How can a small protein grip a helical surface where oily side chains lie among acids and bases? Covering the oily ones drives association, but any charge covered with them loses water and needs a new partner. That is the problem posed by this site on a bacterial putative HEPN domain protein.

The target's sequence is: MNRWRDWYSQGVRDLEKACLDAEEGYHEWACFTAQQAAEKVTKALALRVGVEVWGHSVREILQVVSERVHIPPAVMDAARILDLYYIPPRYPNGFPSGRPADYFTRRESEEALRAARTILAFCEGVLSGERDA

The starting minibinder, of 82 residues, is: MEKITIKEFREEALKKGKGNEKAADEVVELLKKYNDKFPKHAEKLRAELKKIMKKHFGDDSEDYFLAFKTLLITYMGPIKDQ

In silico complex, binder last:
Amino acid sequence: MNRWRDWYSQGVRDLEKACLDAEEGYHEWACFTAQQAAEKVTKALALRVGVEVWGHSVREILQVVSERVHIPPAVMDAARILDLYYIPPRYPNGFPSGRPADYFTRRESEEALRAARTILAFCEGVLSGERDA
Amino acid sequence: MEKITIKEFREEALKKGKGNEKAADEVVELLKKYNDKFPKHAEKLRAELKKIMKKHFGDDSEDYFLAFKTLLITYMGPIKDQ
Repeated sequence: MNRWRDWYSQGVRDLEKACLDAEEGYHEWACFTAQQAAEKVTKALALRVGVEVWGHSVREILQVVSERVHIPPAVMDAARILDLYYIPPRYPNGFPSGRPADYFTRRESEEALRAARTILAFCEGVLSGERDA
Repeated sequence: MEKITIKEFREEALKKGKGNEKAADEVVELLKKYNDKFPKHAEKLRAELKKIMKKHFGDDSEDYFLAFKTLLITYMGPIKDQ
């Protein structure tokens, strides 16, 4: 059974949580969760179009998906932004001192949310086309 | 993310619902109701959307739910900024 709907629906829910995290001042969590939302929806797209993908890089997943679907440059740019948010929000060792909460601000979480919304809108557009076909 | 007007949102909703004008209108009303309450009221939005999709699309409601939920969450913030 192709489980693309499970991956997609969880990704959308992750984006809802990322929005809540940003609103409540948990900007490092918002950035990470936005990356997670995009990772899940791009994996859903990969499953839907029949390509095999691995790992956590949204950019790399979309590169494989591009074998079946044209990926606009703006979508790839969003993917590159989100890949920056996979590790640093989670661990202090990416910083010279302090913790991720000391470095991530509303600026970063708004960027991450914009990028994740771009990815979701693109993926849903393709998924709607696959439904019709 | 690009800013979108209510009129442009309705056009997208109409496309997502395959020309179902009543579904598009009800989804626009959800956007208006929840735009300044998102994200804290996301569960109530989800429940109302589910009812609208079942009403208009029956057995296909789950696929339409995913499409319309994505549309709402994609554009809700930009409407707030206008």

All structures and binding effects here are model predictions, and experiments might show otherwise. Each mutant carries edits to the binder and is compared with the reference, the best design so far, which is initially the starting one.

Suppose R46Q, L66I and T74A are present. Is this a poorer binder?

Result: Yes, it is predicted to be far poorer. In the reference, binder Arg46 on helix 3 pairs with target Glu16, while on helix 4 Leu66 rests against target Tyr8 and Ser9 and Thr74 grazes target Arg117. The mutant cannot be placed reliably, so the cause stays open.

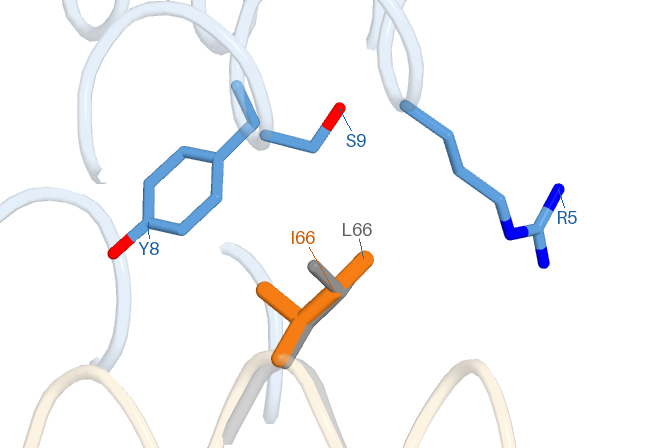
L66I overlaid on the reference pose near target Arg5, Tyr8 and Ser9, with the old side chain gray, the new one orange and target residues blue. Only one of the repeated predictions is pictured each time, with dashes for its possible hydrogen bonds; the text follows the consensus of the predictions, so the two can differ.

What change in predicted affinity follows from E12K, K16R and T74I?

Result: It rises sharply, and this mutant becomes the reference. On helix 1, Lys12 forms a salt bridge to target Glu130, where the glutamate had no lasting partner. Arg16 keeps the lysine's bridge to target Glu124 and also reaches Glu130 and Ser128. Ile74 settles against target Leu120, Ala121 and Glu124, its backbone hydrogen-bonding to Arg117. Better charge pairing and better packing may both contribute.

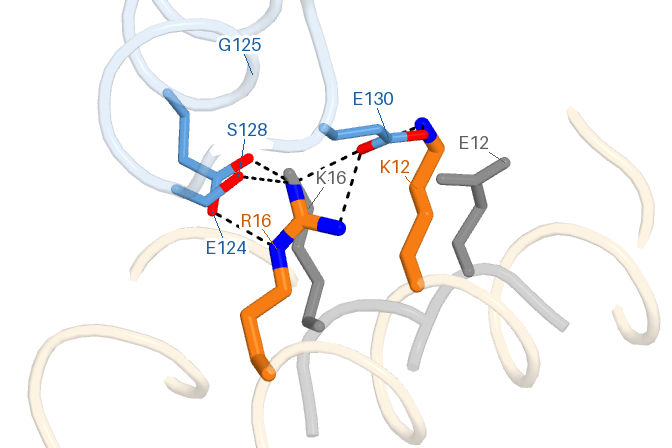
K16R and E12K with target Glu124, Gly125, Ser128 and Glu130.

How does binding shift, if at all, with R16Y, I73M and D81Q?

Result: Predicted binding shifts downward. Tyr16 hydrogen-bonds to target Glu124, but a neutral ring cannot replace arginine's salt bridges, a plausible cost. Met73 on helix 4 keeps isoleucine's contacts with target Leu15 and Glu16, and loop residue 81 gives up only a faint touch on target Arg114.

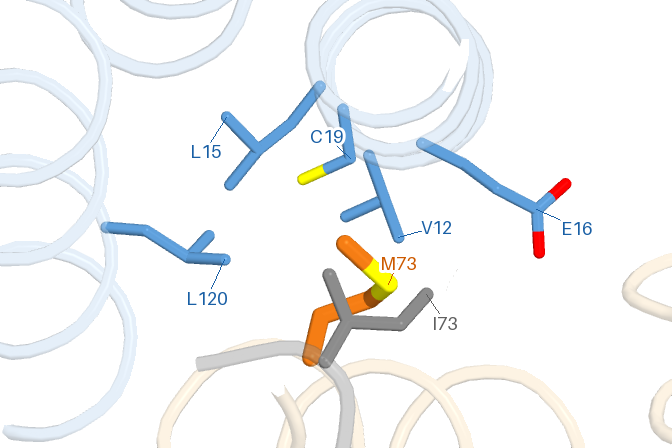
I73M with target Val12, Leu15, Glu16, Cys19 and Leu120.

Would K12S alone weaken the binder?

Result: Yes, greatly, in the prediction. Short, uncharged serine only brushes target Glu130, and the backbone bonds from binder Ile73 and Met76 to target Arg117 also vanish. This single edit shows that Lys12 matters, probably through its salt bridge.

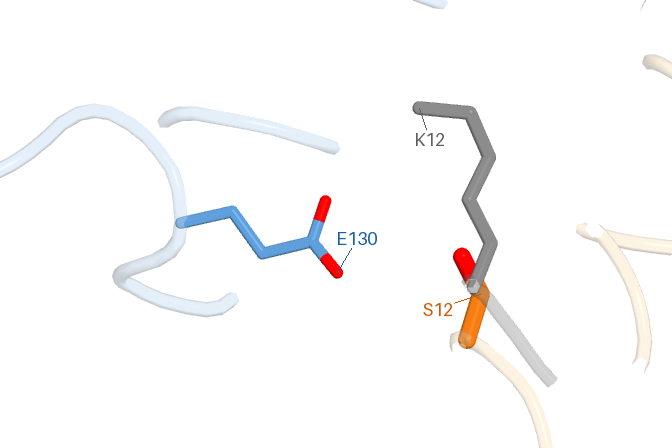
K12S with target Glu130.

What happens to predicted affinity with P39R, L66I and K69E?

Result: It falls steeply. In the reference, the binder's loop residue Pro39 lies against target Cys19, Leu20 and Glu23, and Lys69 on helix 4 pairs with target Glu16. Glu69 might repel that acid, but no dependable pose emerges to separate this from the other edits.

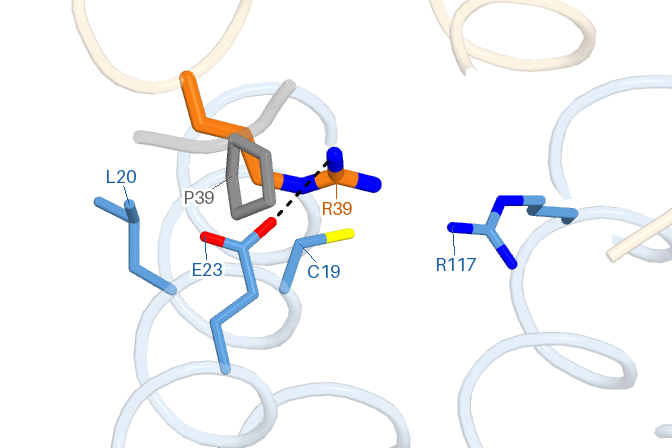
P39R with target Cys19, Leu20, Glu23 and Arg117.

Which way, if any, does T70S move binding?

Result: Upward, by prediction, and Ser70 joins the reference. On helix 4, threonine leaned against target Val12 and Glu124, whereas serine meets target Tyr8 and hydrogen-bonds to it. Shedding the methyl group may let the hydroxyl sit more comfortably. The gain comes although binder Lys69 loses its bridge to target Glu16.

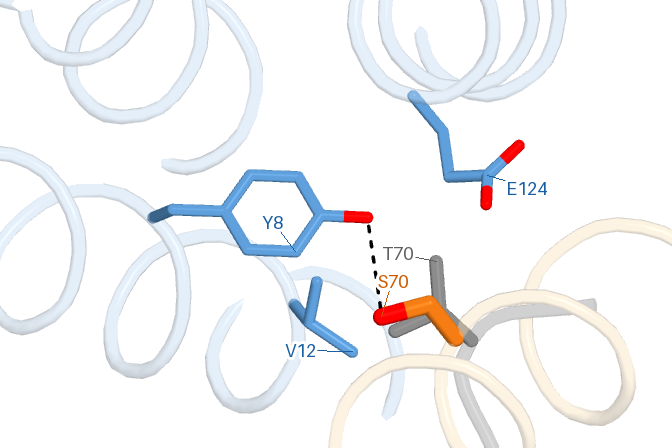
T70S with target Tyr8, Val12 and Glu124.

Suppose A42I is present. Does binding suffer?

Result: No, it is predicted to be about as good, and the reference stands. Both side chains, on helix 3, touch target Glu16. Binder Lys69 regains its bridge to that acid while Lys40 loses one to target Glu24, perhaps an even trade.

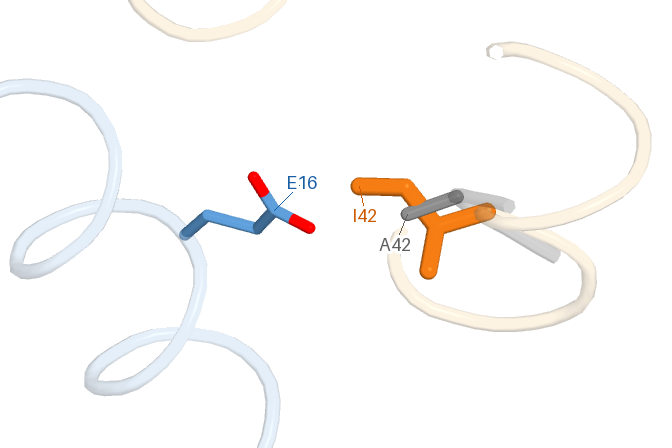
A42I with target Glu16.

What becomes of predicted affinity if A42I comes with F68M and K69M?

Result: It holds steady, so these edits are not kept. Ile42 now also reaches target Leu20, Met69 lies against target Glu16, and helix 4 residue 68 stays out of contact. Extra nonpolar contact here apparently buys little.

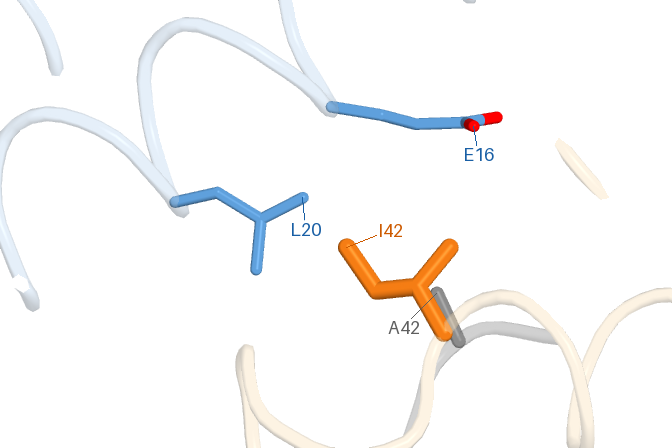
A42I with target Glu16 and Leu20.

Does binding shift with L72F, M76R and P78Y?

Result: It is predicted to shift downward. In the binder's last loop, Met76 had a backbone bond to target Arg117. Arg76 loses it and brings like charges together, a likely penalty. Tyr78 lies against the same arginine, where proline merely skimmed target Glu23. Residue 72 on helix 4 has no lasting target contact in either form.

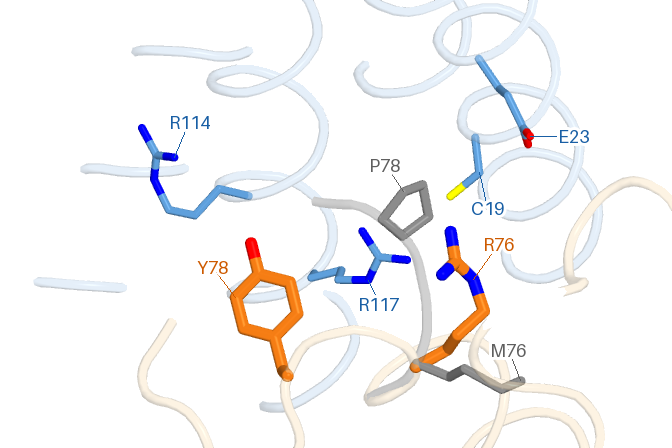
M76R and P78Y with target Cys19, Glu23, Arg114 and Arg117.

With A13V, F68M and P78Y, would the binder be poorer?

Result: No, it is predicted to be better, and all three edits enter the reference. Tyr78 again meets target Arg117, whose flat, charged end suits an aromatic ring, and binder Leu71 gains contact with target Glu124. Val13 on helix 1 and Met68 stay off the target, but may help indirectly, so tyrosine cannot take sole credit.

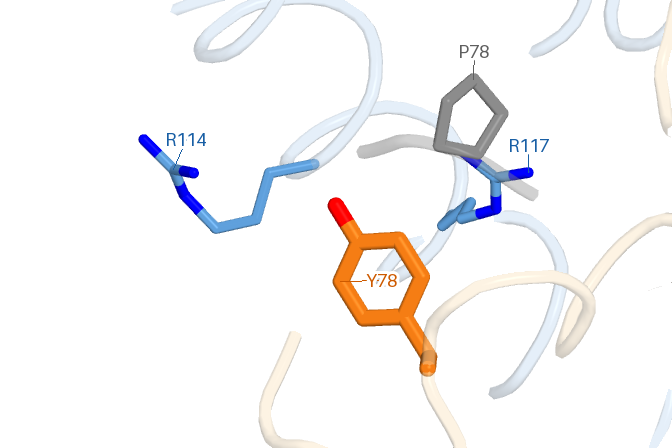
P78Y with target Arg114 and Arg117, the old binder overlaid on the new pose.

How does predicted affinity respond to K40R, L71Y and I74V?

Result: It drops heavily. Loop residue Arg40 keeps lysine's bridges to target Glu23 and Glu24, and Tyr71 on helix 4 still touches target Glu124. The shorter Val74 no longer reaches Glu124, while binder Lys12 loses target Glu130 and Met1 loses target Thr118. Small local changes may be unsettling the wider fit.

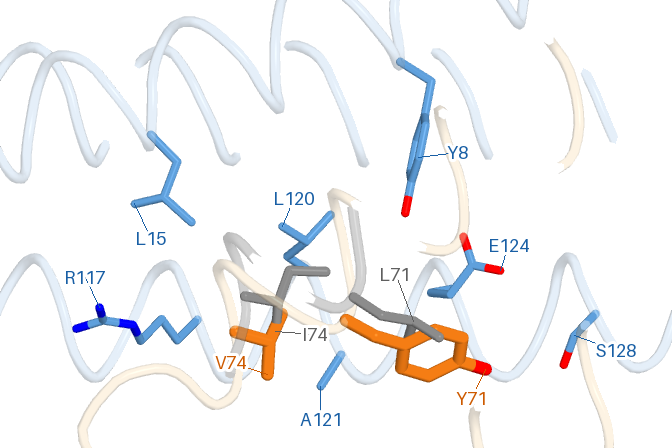
I74V and L71Y with target Tyr8, Leu15, Arg117, Leu120, Ala121, Glu124 and Ser128.

Where does binding go with P39V, S70E and I74E?

Result: Far downward, in the model, with no trustworthy pose. Pro39 is replaced, and acids take the positions that faced target Tyr8, Leu120, Ala121 and Glu124. Burying negative charge among nonpolar groups and beside another acid would plausibly be costly.

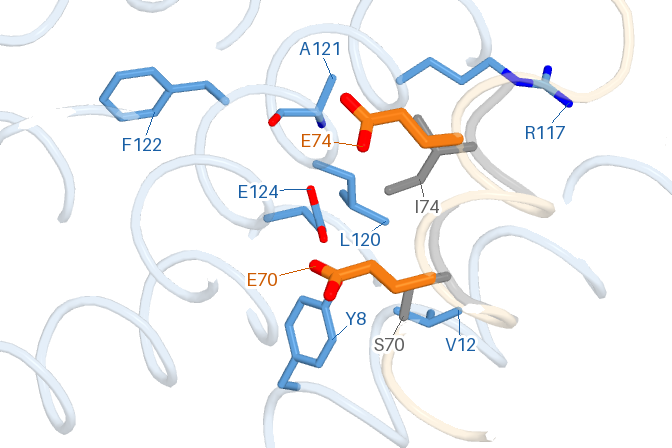
I74E and S70E overlaid on the reference pose near target Tyr8, Val12, Arg117, Leu120, Ala121 and Glu124.

Suppose we have F38Q, L66F and I74F. Is binding weaker?

Result: Yes, it is predicted to be much weaker. The binder's loop gives up the Phe38 ring that covered target Glu16 and Cys19, while helix 4 gains bulky rings at its contact face. Crowding is possible, though the placement is too uncertain to tell.

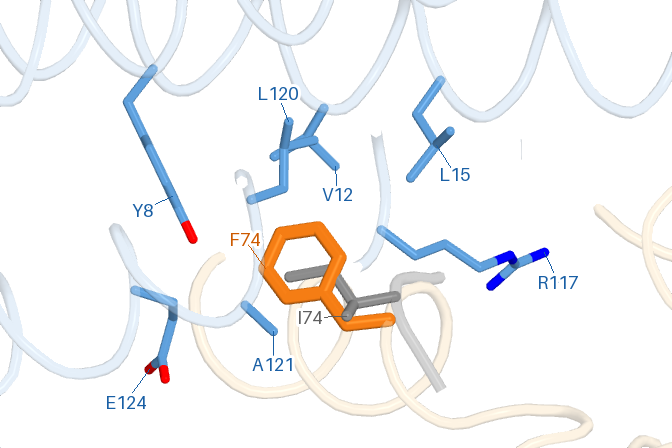
I74F with target Tyr8, Val12, Leu15, Arg117, Leu120, Ala121 and Glu124.

What do F38Q, K40L and R46F do to predicted affinity?

Result: It falls a long way. Gln38 and Leu40 both lose hold of the target, including the bridges to Glu23 and Glu24. Phe46 touches target Glu16 but cannot pair with its charge. This acidic stretch seems poorly served by uncharged replacements.

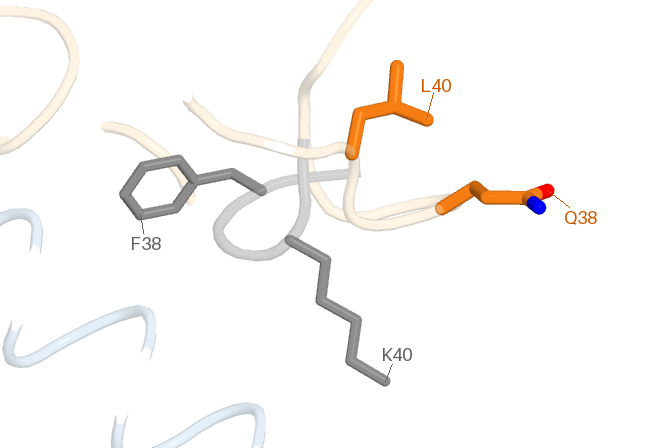
K40L and F38Q, the old binder overlaid on the new pose, with no target residue near enough to draw.

Is there any shift in binding with M1F, L66N and L71E?

Result: There is a large predicted shift downward. At the binder's N-terminus, Phe1 adds contact with target Arg114 but loses methionine's backbone bond to Thr118. Polar Asn66 leaves target Tyr8 and Ser9, and Glu71 sits near target Glu124, probably repelling it. Binder Lys12 and Arg16 both lose their bridges to target Glu130.

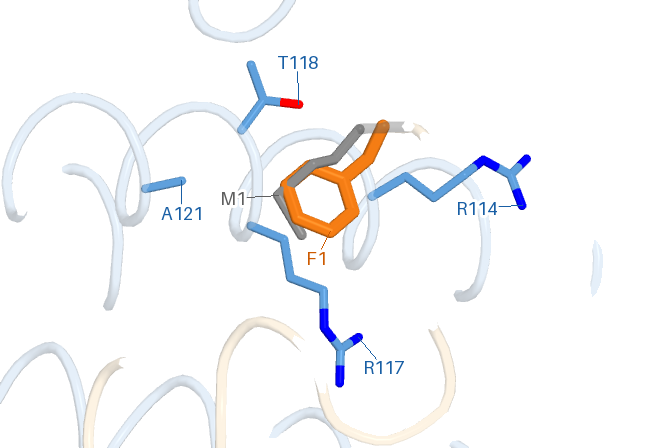
M1F with target Arg114, Arg117, Thr118 and Ala121.

Would P39K, K40R and R46Y make a poorer binder?

Result: Yes, a far poorer one is predicted. Yet Lys39 keeps proline's target neighbours, Arg40 keeps the salt bridges, and Tyr46 hydrogen-bonds to target Glu16. Losing the Arg46 charge, proline's rigidity or the backbone bond from binder Ile73 to target Arg117 could each matter.

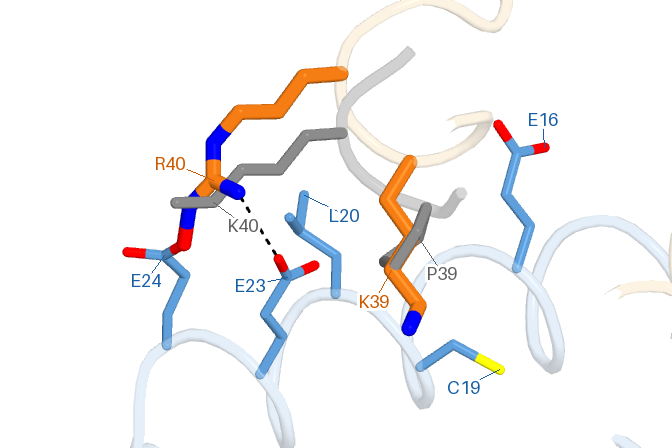
P39K and K40R with target Glu16, Cys19, Leu20, Glu23 and Glu24.

What change in predicted affinity comes with S70V, L71N and Y75F?

Result: It declines sharply. Val70 touches more of the target, including Val12 and Leu120, but has no hydroxyl to offer Tyr8. Asn71 hydrogen-bonds to target Glu124 where leucine lay against it, and Phe75 on helix 4 loses a slight touch on target Ala121. As with threonine, branching at position 70 may fit poorly.

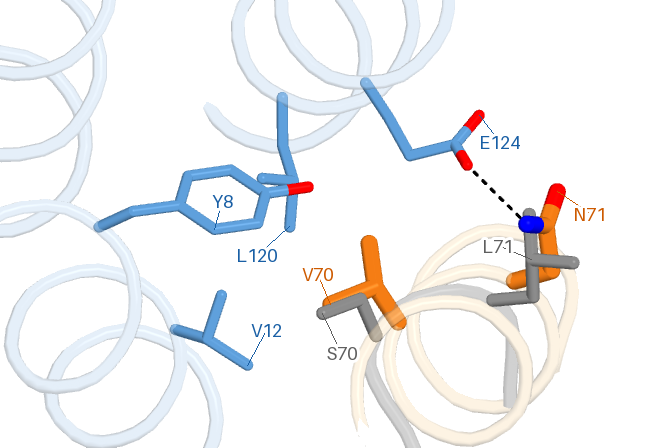
S70V and L71N with target Tyr8, Val12, Leu120 and Glu124.

How is binding affected by M1K, L71F and Y78M?

Result: It moves downward in the prediction. Lys1 lets go of target Arg117 and Thr118, perhaps repelled by the arginine, and Phe71 only grazes target Glu124. Met78 keeps contact with target Arg117 and adds Ala121, but without a ring.

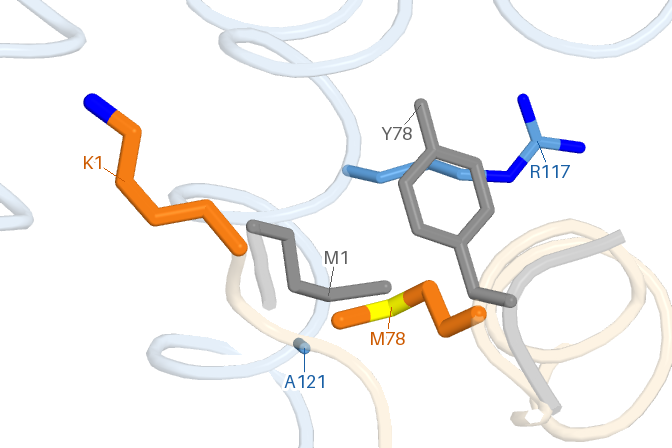
M1K and Y78M with target Arg117 and Ala121, the old binder overlaid on the new pose.

Suppose K12R, P39L and Y78W are present. Does the binder lose strength?

Result: Yes, a great deal, by prediction. Arg12 is still positive but misses target Glu130, so charge alone seems insufficient. Leu39 keeps proline's contacts, yet beside it binder Phe38 loses target Cys19 and Lys40 loses its bridge to Glu24. Trp78 extends to target Arg114 without rescuing the mutant.

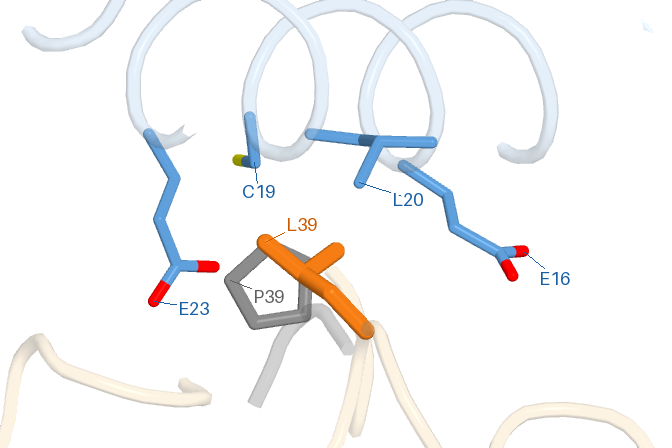
P39L with target Glu16, Cys19, Leu20 and Glu23.

The best design overall carries E12K, A13V, K16R, F68M, T70S, T74I and P78Y, and is predicted, with a confidently modelled interface, to bind far better than the start.

Its sequence is: MEKITIKEFREKVLKRGKGNEKAADEVVELLKKYNDKFPKHAEKLRAELKKIMKKHFGDDSEDYFLAMKSLLIIYMGYIKDQ

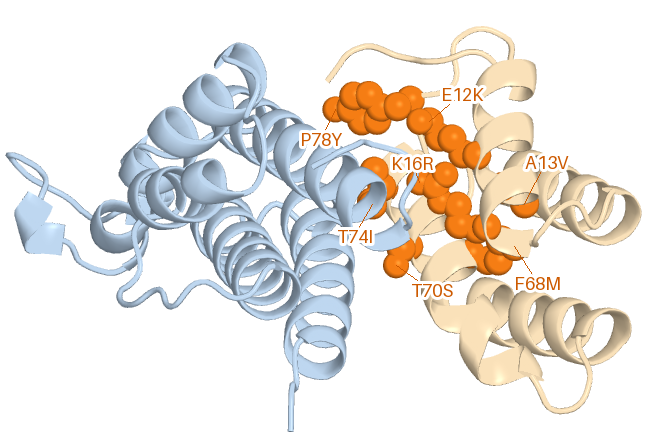
The final complex, target pale blue and binder pale orange, with side chains that differ from the start as orange spheres.

So what does this target want? The predictions favor positive side chains facing its acids: binder Lys12 and Arg16 for target Glu130 and Glu124, Lys40 for Glu23 and Glu24, and Arg46 for Glu16. Along binder helix 4 they favor aliphatic Leu66, Leu71, Ile73 and Ile74, with small Ser70 bonding to target Tyr8. They favor binder Phe38 and Pro39 over target Cys19, and Met1, Met76 and Tyr78 around target Arg117. Only Lys12 and Ser70 are supported by single edits, so the other preferences are less certain.

The predictions argue against shortening residue 12, against acids on the contact face of helix 4, and against positive charge beside target Arg117. Nor do they reward bulk for its own sake, since a side chain that touches more of the target is often part of a design expected to bind no better.